# Shaping a nanobody against an oyster RNase H domain protein

The target is an RNase H type-1 domain-containing protein from *Pinctada imbricata*, and the sequence shown may be one domain of it.

Target: MQALTGSLAFICKALPAGRAFCRRFYDSLSSASKPFHRIRITRELKEDIEIWLTFLENYNGSTPFPDPLWVPNNALCLASDSAGSFGCGVIFKNLWAYMSWPEEWSSDIRRDLTYLELVPVALAIHIWGESLQSSKIVMQVDNLAVVHILNNKTSKSPRVMSLLRPLLQNLLQFNIQLHCMHVPGYTNVIADAISRFQWDTFRQVAPHADFYPCQIPSQFWPSLSLL

Starting nanobody: QVQLQESGGGLVQAGGSLKLSCTASGLTFSRTNMGWFRQIARKKREFVASIDFTGYFTNYLDSVKGRFIISRDDAKNTLYLQMNSLKPEDTAVYYCAAQRYGAPSNDIENYHYWGQGTQVTVSS

Predicted structure:
Amino acid sequence: MQALTGSLAFICKALPAGRAFCRRFYDSLSSASKPFHRIRITRELKEDIEIWLTFLENYNGSTPFPDPLWVPNNALCLASDSAGSFGCGVIFKNLWAYMSWPEEWSSDIRRDLTYLELVPVALAIHIWGESLQSSKIVMQVDNLAVVHILNNKTSKSPRVMSLLRPLLQNLLQFNIQLHCMHVPGYTNVIADAISRFQWDTFRQVAPHADFYPCQIPSQFWPSLSLL
Amino acid sequence: QVQLQESGGGLVQAGGSLKLSCTASGLTFSRTNMGWFRQIARKKREFVASIDFTGYFTNYLDSVKGRFIISRDDAKNTLYLQMNSLKPEDTAVYYCAAQRYGAPSNDIENYHYWGQGTQVTVSS
């Protein structure tokens, strides 16, 4: 396990999305007290091994996503925001979406601002991932922890990882390169209005946006923590 | 537990009107997106109308647009469907539905709580 994890960490410099799938290996090593300790292969660890086999089968020693047909990215900016007491919002040109937080979520989840701010990022890729195929996109968020997590493609938080793994799988499926950029919260006025359901304010600050939000695919909901 | 109870169905002549009601318990109604679905005999259940929890966004099946009006009364925990200019093809079992999470949808898979249904029969 340790030699395999070391080799995978080296390869992750060439394939950054692989970091999300190395986390379970690192966690398994950190739980071992001695070098001779046998590590039980859980179903989740087996899933990460299988994903790594897929990466290795397609790896050719060059950059990941070797698709030469990239969409020009100078107009592909998105913005998102979350409000702990309300929900989240995301906007892309005239297209937008919102959701409220599940009522059954515990106070622990509702106070996890890093997780809450990641949700609308995952939502955007579920809604628009197919239309954003083979593109480089910039996501504007006002949470520095989310910026670091998305750009480094890993987190120590198991809750964050439960959302990040499906997000990264969707990015690979759609051949999307996501870069996350920090914006000050007071400048993120459109996404903030959506996240708080302030529809009159939203119409004032984004008169170009469609009247109706985009619908959320049913495949999105299993990616959320529902505790 | 969540319970949805429809009422107001019945027999009506073509061109007539009915108003369906759905009372909800076991959920926070003012934060819940709601919808109406119907099942015509030998067909799959289909979307009829939806309303978001703020009341600001409504959506309709094209064939009922302009004839049906969805509304909600958060003080009474009640969803309504005013059905006007009824046609024989509107004959169906009508179901009240609620979402577990807060985004409006026409997709049946996004509705997690269901009522027992109420029969609407439109005679020619």

Residues are numbered sequentially along each chain, without an antibody scheme. All structures and binding outcomes here are computed predictions, and none comes from an assay.

The starting nanobody meets the site with all three binding loops. CDR1 reaches target Glu103. CDR2 lies against an aromatic patch that includes target Trp96, Tyr98, Trp199, Phe211 and Tyr212. CDR3 spans target Pro102 and Glu104 and the stretch from Gln215 to Trp221.

Each step edits the parent, meaning the best design so far. Edited residues always belong to the binder.

## The polar contacts of CDR3 and CDR1

Step 1 changes Asn106 to Asp and Asp107 to Ser in CDR3. Predicted binding is essentially unchanged, and the parent stays. Asp106 hydrogen bonds to target Gln215, as the Asn106 backbone does in the parent, while position 107 remains peripheral. Binder Ser105 loses its bond to Gln215. The negative charge moves along the loop without finding a new partner.

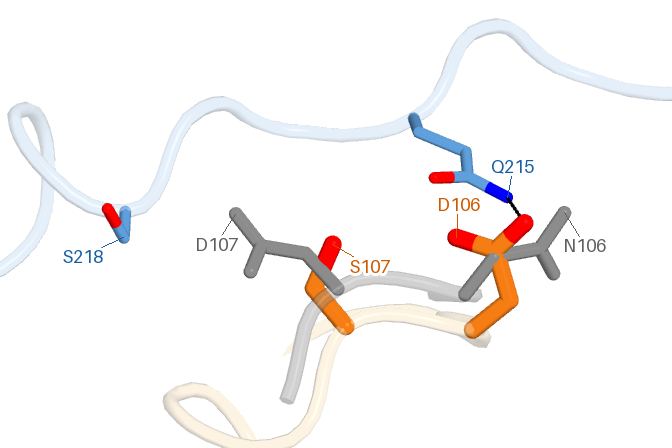
Asn106 to Asp and Asp107 to Ser near target Gln215 and Ser218, with old side chains gray, new ones orange and target residues blue. Here and below, any dashes link polar atoms that lie close in one sampled model; a bond that most other predictions lack is treated as absent in the text.

Step 2, Thr32 to Tyr in CDR1, is predicted to be harmless but no real help, and is not kept. Threonine has no steady contact, whereas tyrosine lies against target Glu103 and hydrogen bonds to it. Binder Phe53 also gains contact with target Tyr98, but the bond from binder Ser105 to target Gln215 disappears, perhaps offsetting the gains.

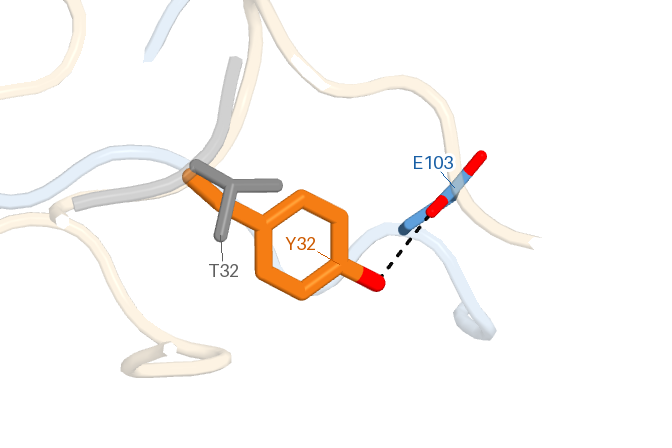
Thr32 to Tyr beside target Glu103.

## CDR2 and the aromatic patch

Step 3 changes Asp52 to Asn and Phe57 to Ile in CDR2. Predicted binding is greatly reduced, and both edits are dropped. In the parent, Asp52 hydrogen bonds to target Tyr98, and Phe57 nestles among target Trp96, Tyr98, Trp199, Phe211, Tyr212 and Pro213. The variant cannot be placed reliably on the target. A branched side chain may fit these rings poorly, although either edit could be responsible.

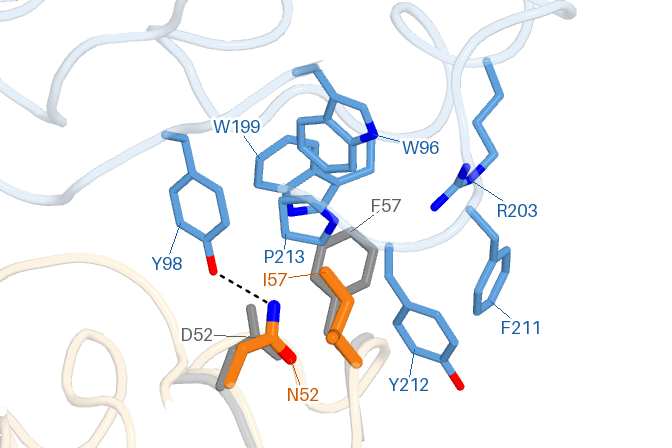
Phe57 to Ile and Asp52 to Asn, with target residues including Trp96, Tyr98, Trp199 and Phe211.

Step 4 changes Tyr56 to Arg and Thr58 to Leu, also in CDR2. Predicted binding is improved, and this design becomes the parent. Arg56 preserves the tyrosine's contacts with target Trp199 and Phe211 and adds a salt bridge to target Asp200. Arginine suits such a spot because it can lie along aromatic rings while offering a charge to a nearby acid. Leu58 retains the backbone hydrogen bond to target Tyr212. The salt bridge is a plausible source of the gain, but the edits are not tested separately.

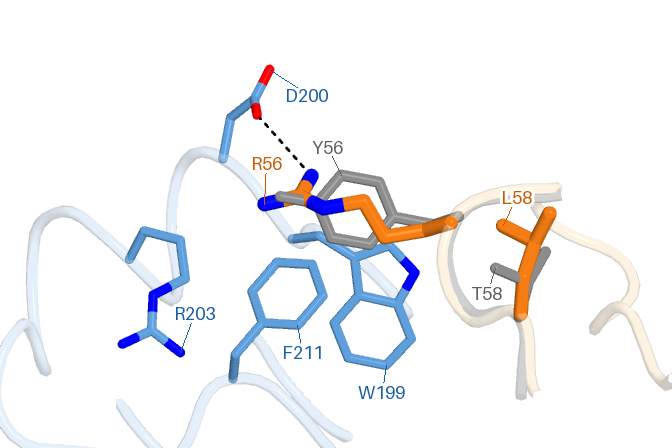
Tyr56 to Arg and Thr58 to Leu, with target Trp199, Asp200, Arg203 and Phe211.

## The face formed by CDR2 and CDR3

Step 5 changes Arg100 to Lys and Ser105 to Arg in CDR3. Predicted binding is much weaker, so the parent stands. Lysine keeps the salt bridge to target Glu104 but loses arginine's close packing there. Where Ser105 only grazes target Gln215, Arg105 presses against Gln215 and Ile216 and bonds to the latter's backbone. The nanobody also shifts position, so these new contacts may come at the expense of the overall fit.

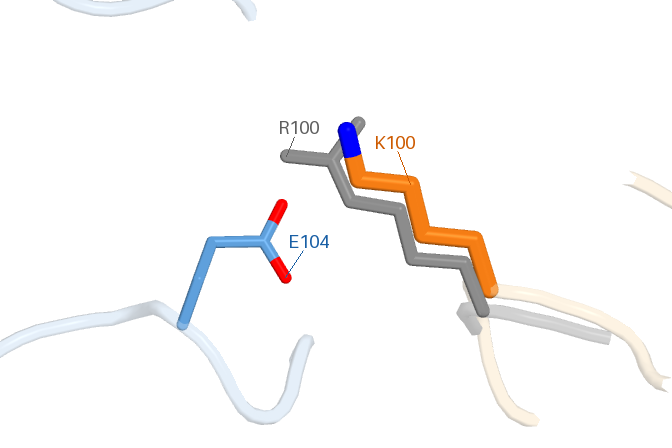
Arg100 to Lys beside target Glu104.

Step 6 pairs Phe57 to Val in CDR2 with Ser105 to His in CDR3. The pair is predicted to be very harmful and is discarded. No dependable arrangement of the complex emerges. Since Ser105 makes little contact and Phe57 sits deep among the target's rings, the small valine is the likelier cause, though histidine may contribute.

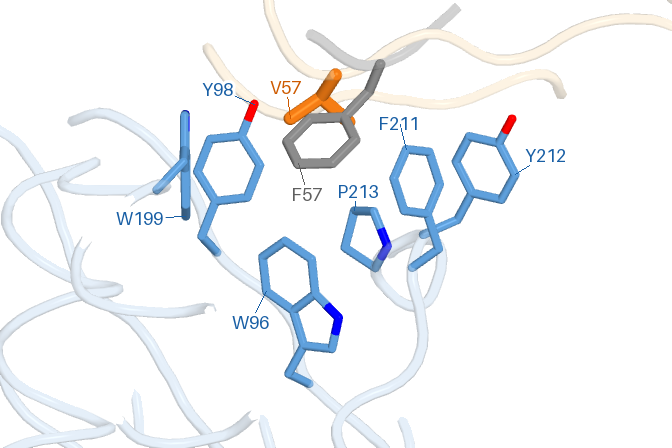
Phe57 to Val among target Trp96, Tyr98, Trp199, Phe211, Tyr212 and Pro213.

Step 7 changes Phe57 to Gly alone. Predicted binding is sharply reduced, and the edit is rejected. Again the nanobody has no reliable placement, and here a single edit accounts for it. Glycine removes the whole ring and loosens the backbone, which suggests that Phe57 anchors CDR2 in the aromatic patch.

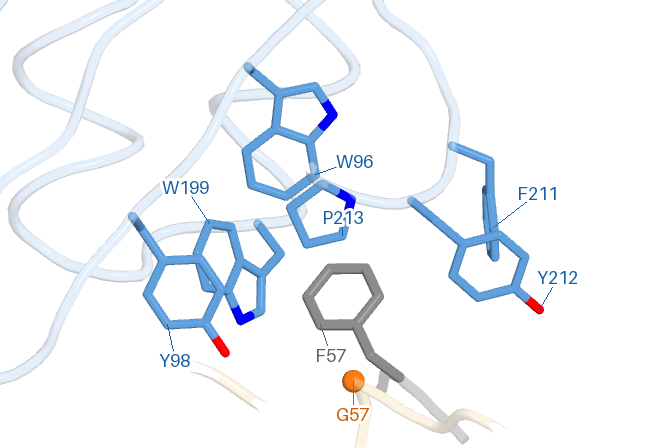
Phe57 to Gly, with target Trp96, Tyr98, Trp199, Phe211, Tyr212 and Pro213.

Step 8, Leu58 to Phe in CDR2, leaves predicted binding about the same, and leucine stays. The backbone bond to target Tyr212 gives way to a glancing contact, while binder Asn110 gains contact with target Ser218. Although it sits next to Phe57, the new ring apparently finds little surface to cover.

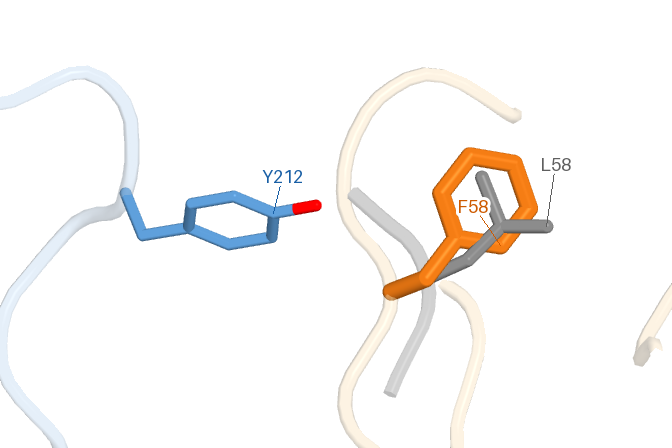
Leu58 to Phe near target Tyr212.

Step 9 changes Tyr101 to Val in CDR3. The edit is predicted to be roughly neutral and is not carried forward. Valine rests against target Pro102 and Trp221 as tyrosine does, and binder Asn106 gains packing against target Gln215. A smaller nonpolar side chain seems sufficient here.

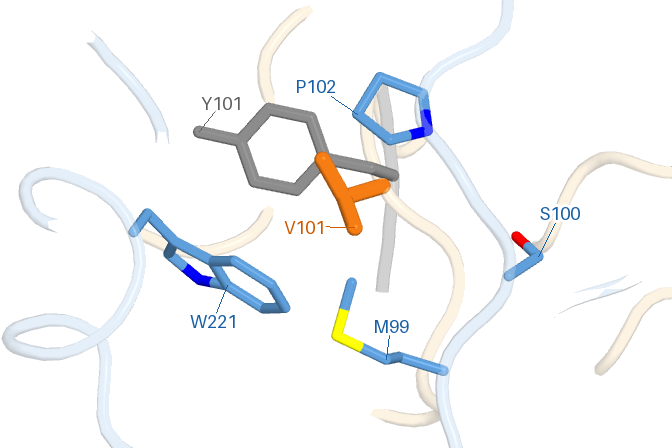
Tyr101 to Val, with target Met99, Ser100, Pro102 and Trp221.

Step 10 changes Phe53 to Ile and Phe57 to Glu in CDR2. Predicted binding is far weaker, and neither edit survives. The parent's Phe53 lies against target Phe197, but the variant's placement is too uncertain to assign contacts. Burying a carboxylate among aromatic rings is generally costly, which may explain the result, together with any loss at position 53.

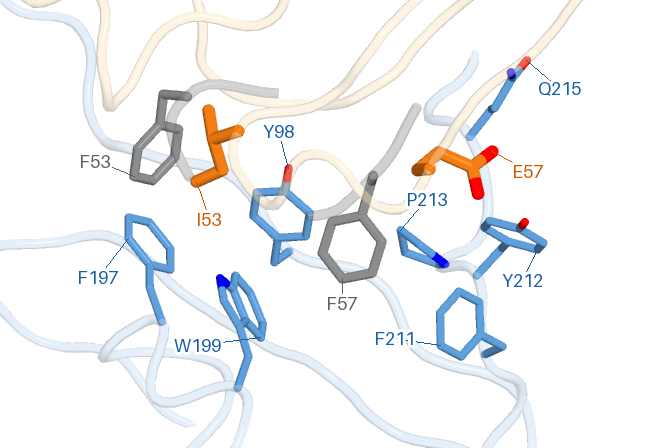
Phe57 to Glu and Phe53 to Ile, with target residues including Tyr98, Phe197, Trp199 and Phe211.

Step 11 combines Phe57 to Tyr in CDR2 with Ala103 to Pro in CDR3. Predicted binding is greatly reduced, and the parent is retained. Tyr57 keeps most of the ring's contacts but loses target Tyr98, and binder Thr54 loses its hydrogen bond to target Trp199. Pro103 keeps alanine's contact with Tyr98 and adds target Met99 and Ile216. These modest differences do not readily explain so large a drop. The added hydroxyl may fit poorly, or proline may strain the loop.

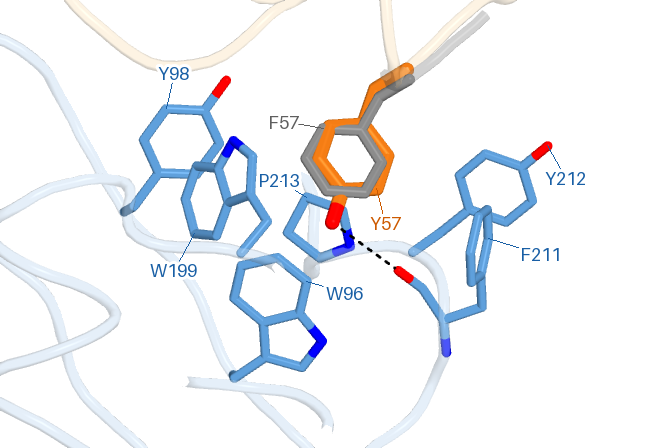
Phe57 to Tyr among target Trp96, Tyr98, Trp199, Phe211, Tyr212 and Pro213.

## Around target Gln215 and Glu103

Step 12 changes Pro104 to Phe in CDR3. The edit is predicted to be helpful and enters the parent. Proline touches target Tyr98, whereas phenylalanine lies along target Tyr212, Pro213 and Gln215, and its backbone hydrogen bonds to that of target Ile216. Binder Ser105 also bonds to the Ile216 backbone, although binder Asn110 loses its bond to target Trp221. The gain probably reflects both the broad ring and a changed backbone, since replacing proline frees the chain and supplies an amide hydrogen.

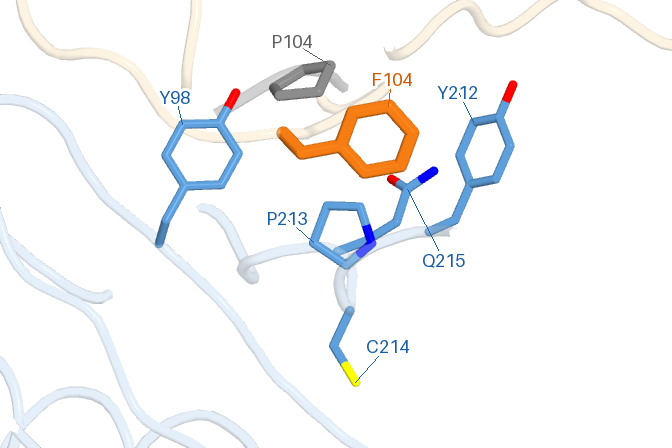
Pro104 to Phe, with target Tyr98, Tyr212, Pro213, Cys214 and Gln215.

Step 13 changes Thr32 to Tyr in CDR1 and Asn106 to Asp in CDR3. Predicted binding is stronger, and both edits are kept. Unlike threonine, Tyr32 reaches target Glu103 for packing and a hydrogen bond. Asp106 retains the backbone bond to target Gln215 and adds one through its side chain, while binder Arg100 gains contact with target Pro102. Both edits appear in earlier neutral steps, so their value may depend on each other, on the newer parent or on keeping binder Asp107.

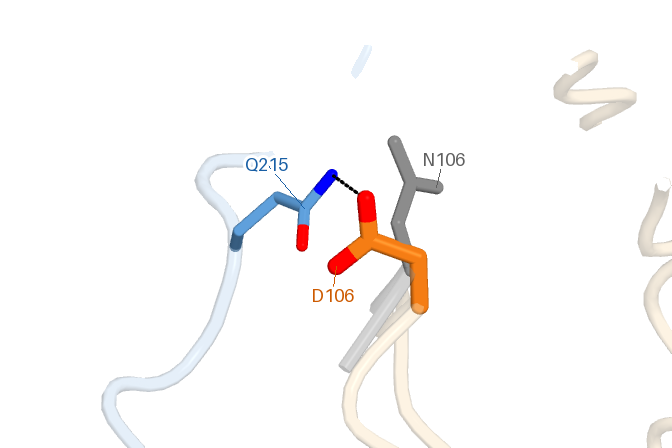
Asn106 to Asp beside target Gln215.

## The aromatic patch and target Ser100 to Glu104

Step 14 changes Phe57 to Ile in CDR2 and Arg100 to Leu in CDR3. Together they are predicted to be very harmful and are dropped. Ile57 still touches target Trp96, Trp199 and Pro213 but loses Phe211 and Tyr212, and binder Arg56 also parts from Phe211. Leu100 cannot form the salt bridge and scarcely reaches target Pro102 and Glu104. New contacts from binder Thr54, Phe104 and Ser105 evidently do not compensate.

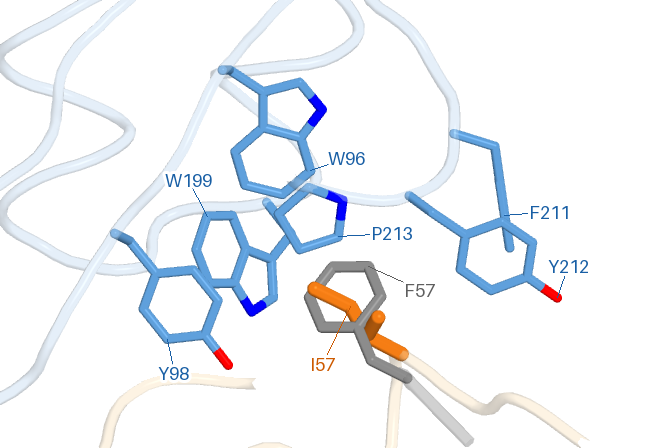
Phe57 to Ile among target Trp96, Tyr98, Trp199, Phe211, Tyr212 and Pro213.

Step 15 changes Gly102 to Leu and Asp106 to Glu in CDR3. Predicted binding is much weaker, and the parent stays. Leu102 rests against target Ser100 and still hydrogen bonds to it, but glycine's backbone-to-backbone bond is gone. Glu106 loses the bonds to target Gln215, and binder Arg100 leaves target Pro102, though binder Glu109 gains contact with target Ser218. Extra bulk at 102 or extra length at 106 may spoil closely spaced hydrogen bonds.

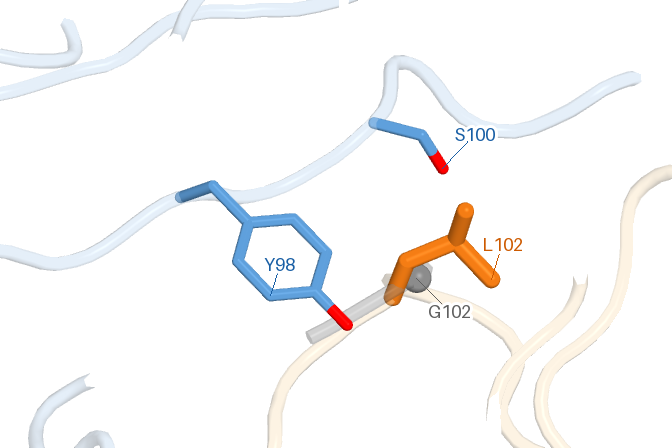
Gly102 to Leu near target Tyr98 and Ser100.

Step 16 changes Arg100 to Asn alone. Predicted binding is greatly reduced, so arginine remains. Asparagine still touches target Pro102, but offers target Glu104 only a hydrogen bond in place of packing and a salt bridge. Other contacts rearrange: target Tyr98 trades binder Asn33 for Asp52 and Phe53, and CDR3 loses packing against target Leu224 and Gln215. A short, neutral side chain appears to be a poor substitute for arginine's reach and charge.

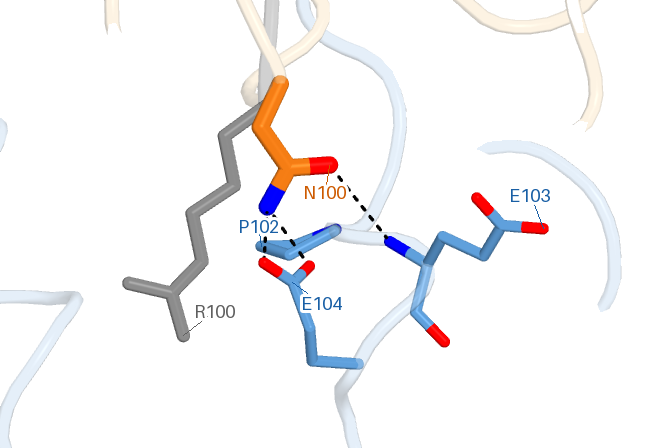
Arg100 to Asn, with target Pro102, Glu103 and Glu104.

## The whole interface

The best design is the one from step 13, with predicted binding much stronger than at the start and a confidently modelled interface. It carries Thr32 to Tyr, Tyr56 to Arg, Thr58 to Leu, Pro104 to Phe and Asn106 to Asp.

Final nanobody: QVQLQESGGGLVQAGGSLKLSCTASGLTFSRYNMGWFRQIARKKREFVASIDFTGRFLNYLDSVKGRFIISRDDAKNTLYLQMNSLKPEDTAVYYCAAQRYGAFSDDIENYHYWGQGTQVTVSS

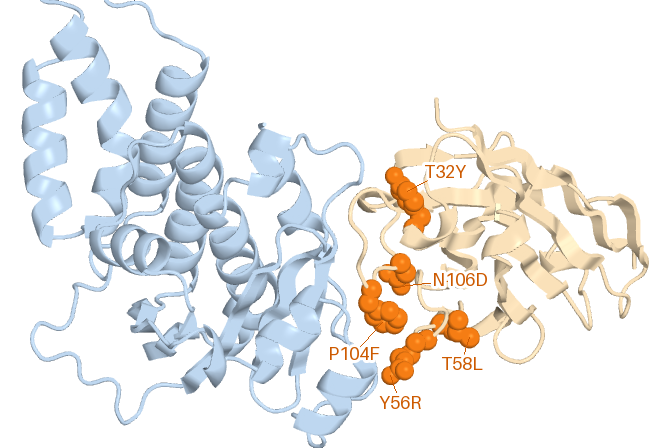
The final complex, with the target pale blue, the binder pale orange and side chains that differ from the start as orange spheres.

The predictions favor phenylalanine at binder position 57, seated in the target's aromatic patch, and another at 104, along target Tyr212, Pro213 and Gln215. They favor arginine at 100, where it supplies both packing and a salt bridge to target Glu104. On evidence from paired edits only, they also favor binder Arg56 beside target Asp200, binder Tyr32 at target Glu103, binder Asp106 at target Gln215 and binder Gly102 against the backbone of target Ser100. Binder positions 58 and 101 tolerate the nonpolar alternatives tried.

The edits to avoid are replacements of Phe57 or Arg100. Every design lacking either has much weaker predicted binding, even with the similar residues tyrosine and lysine, although those two are tested only alongside other edits. Enlarging positions 102 and 106 together is also disfavored.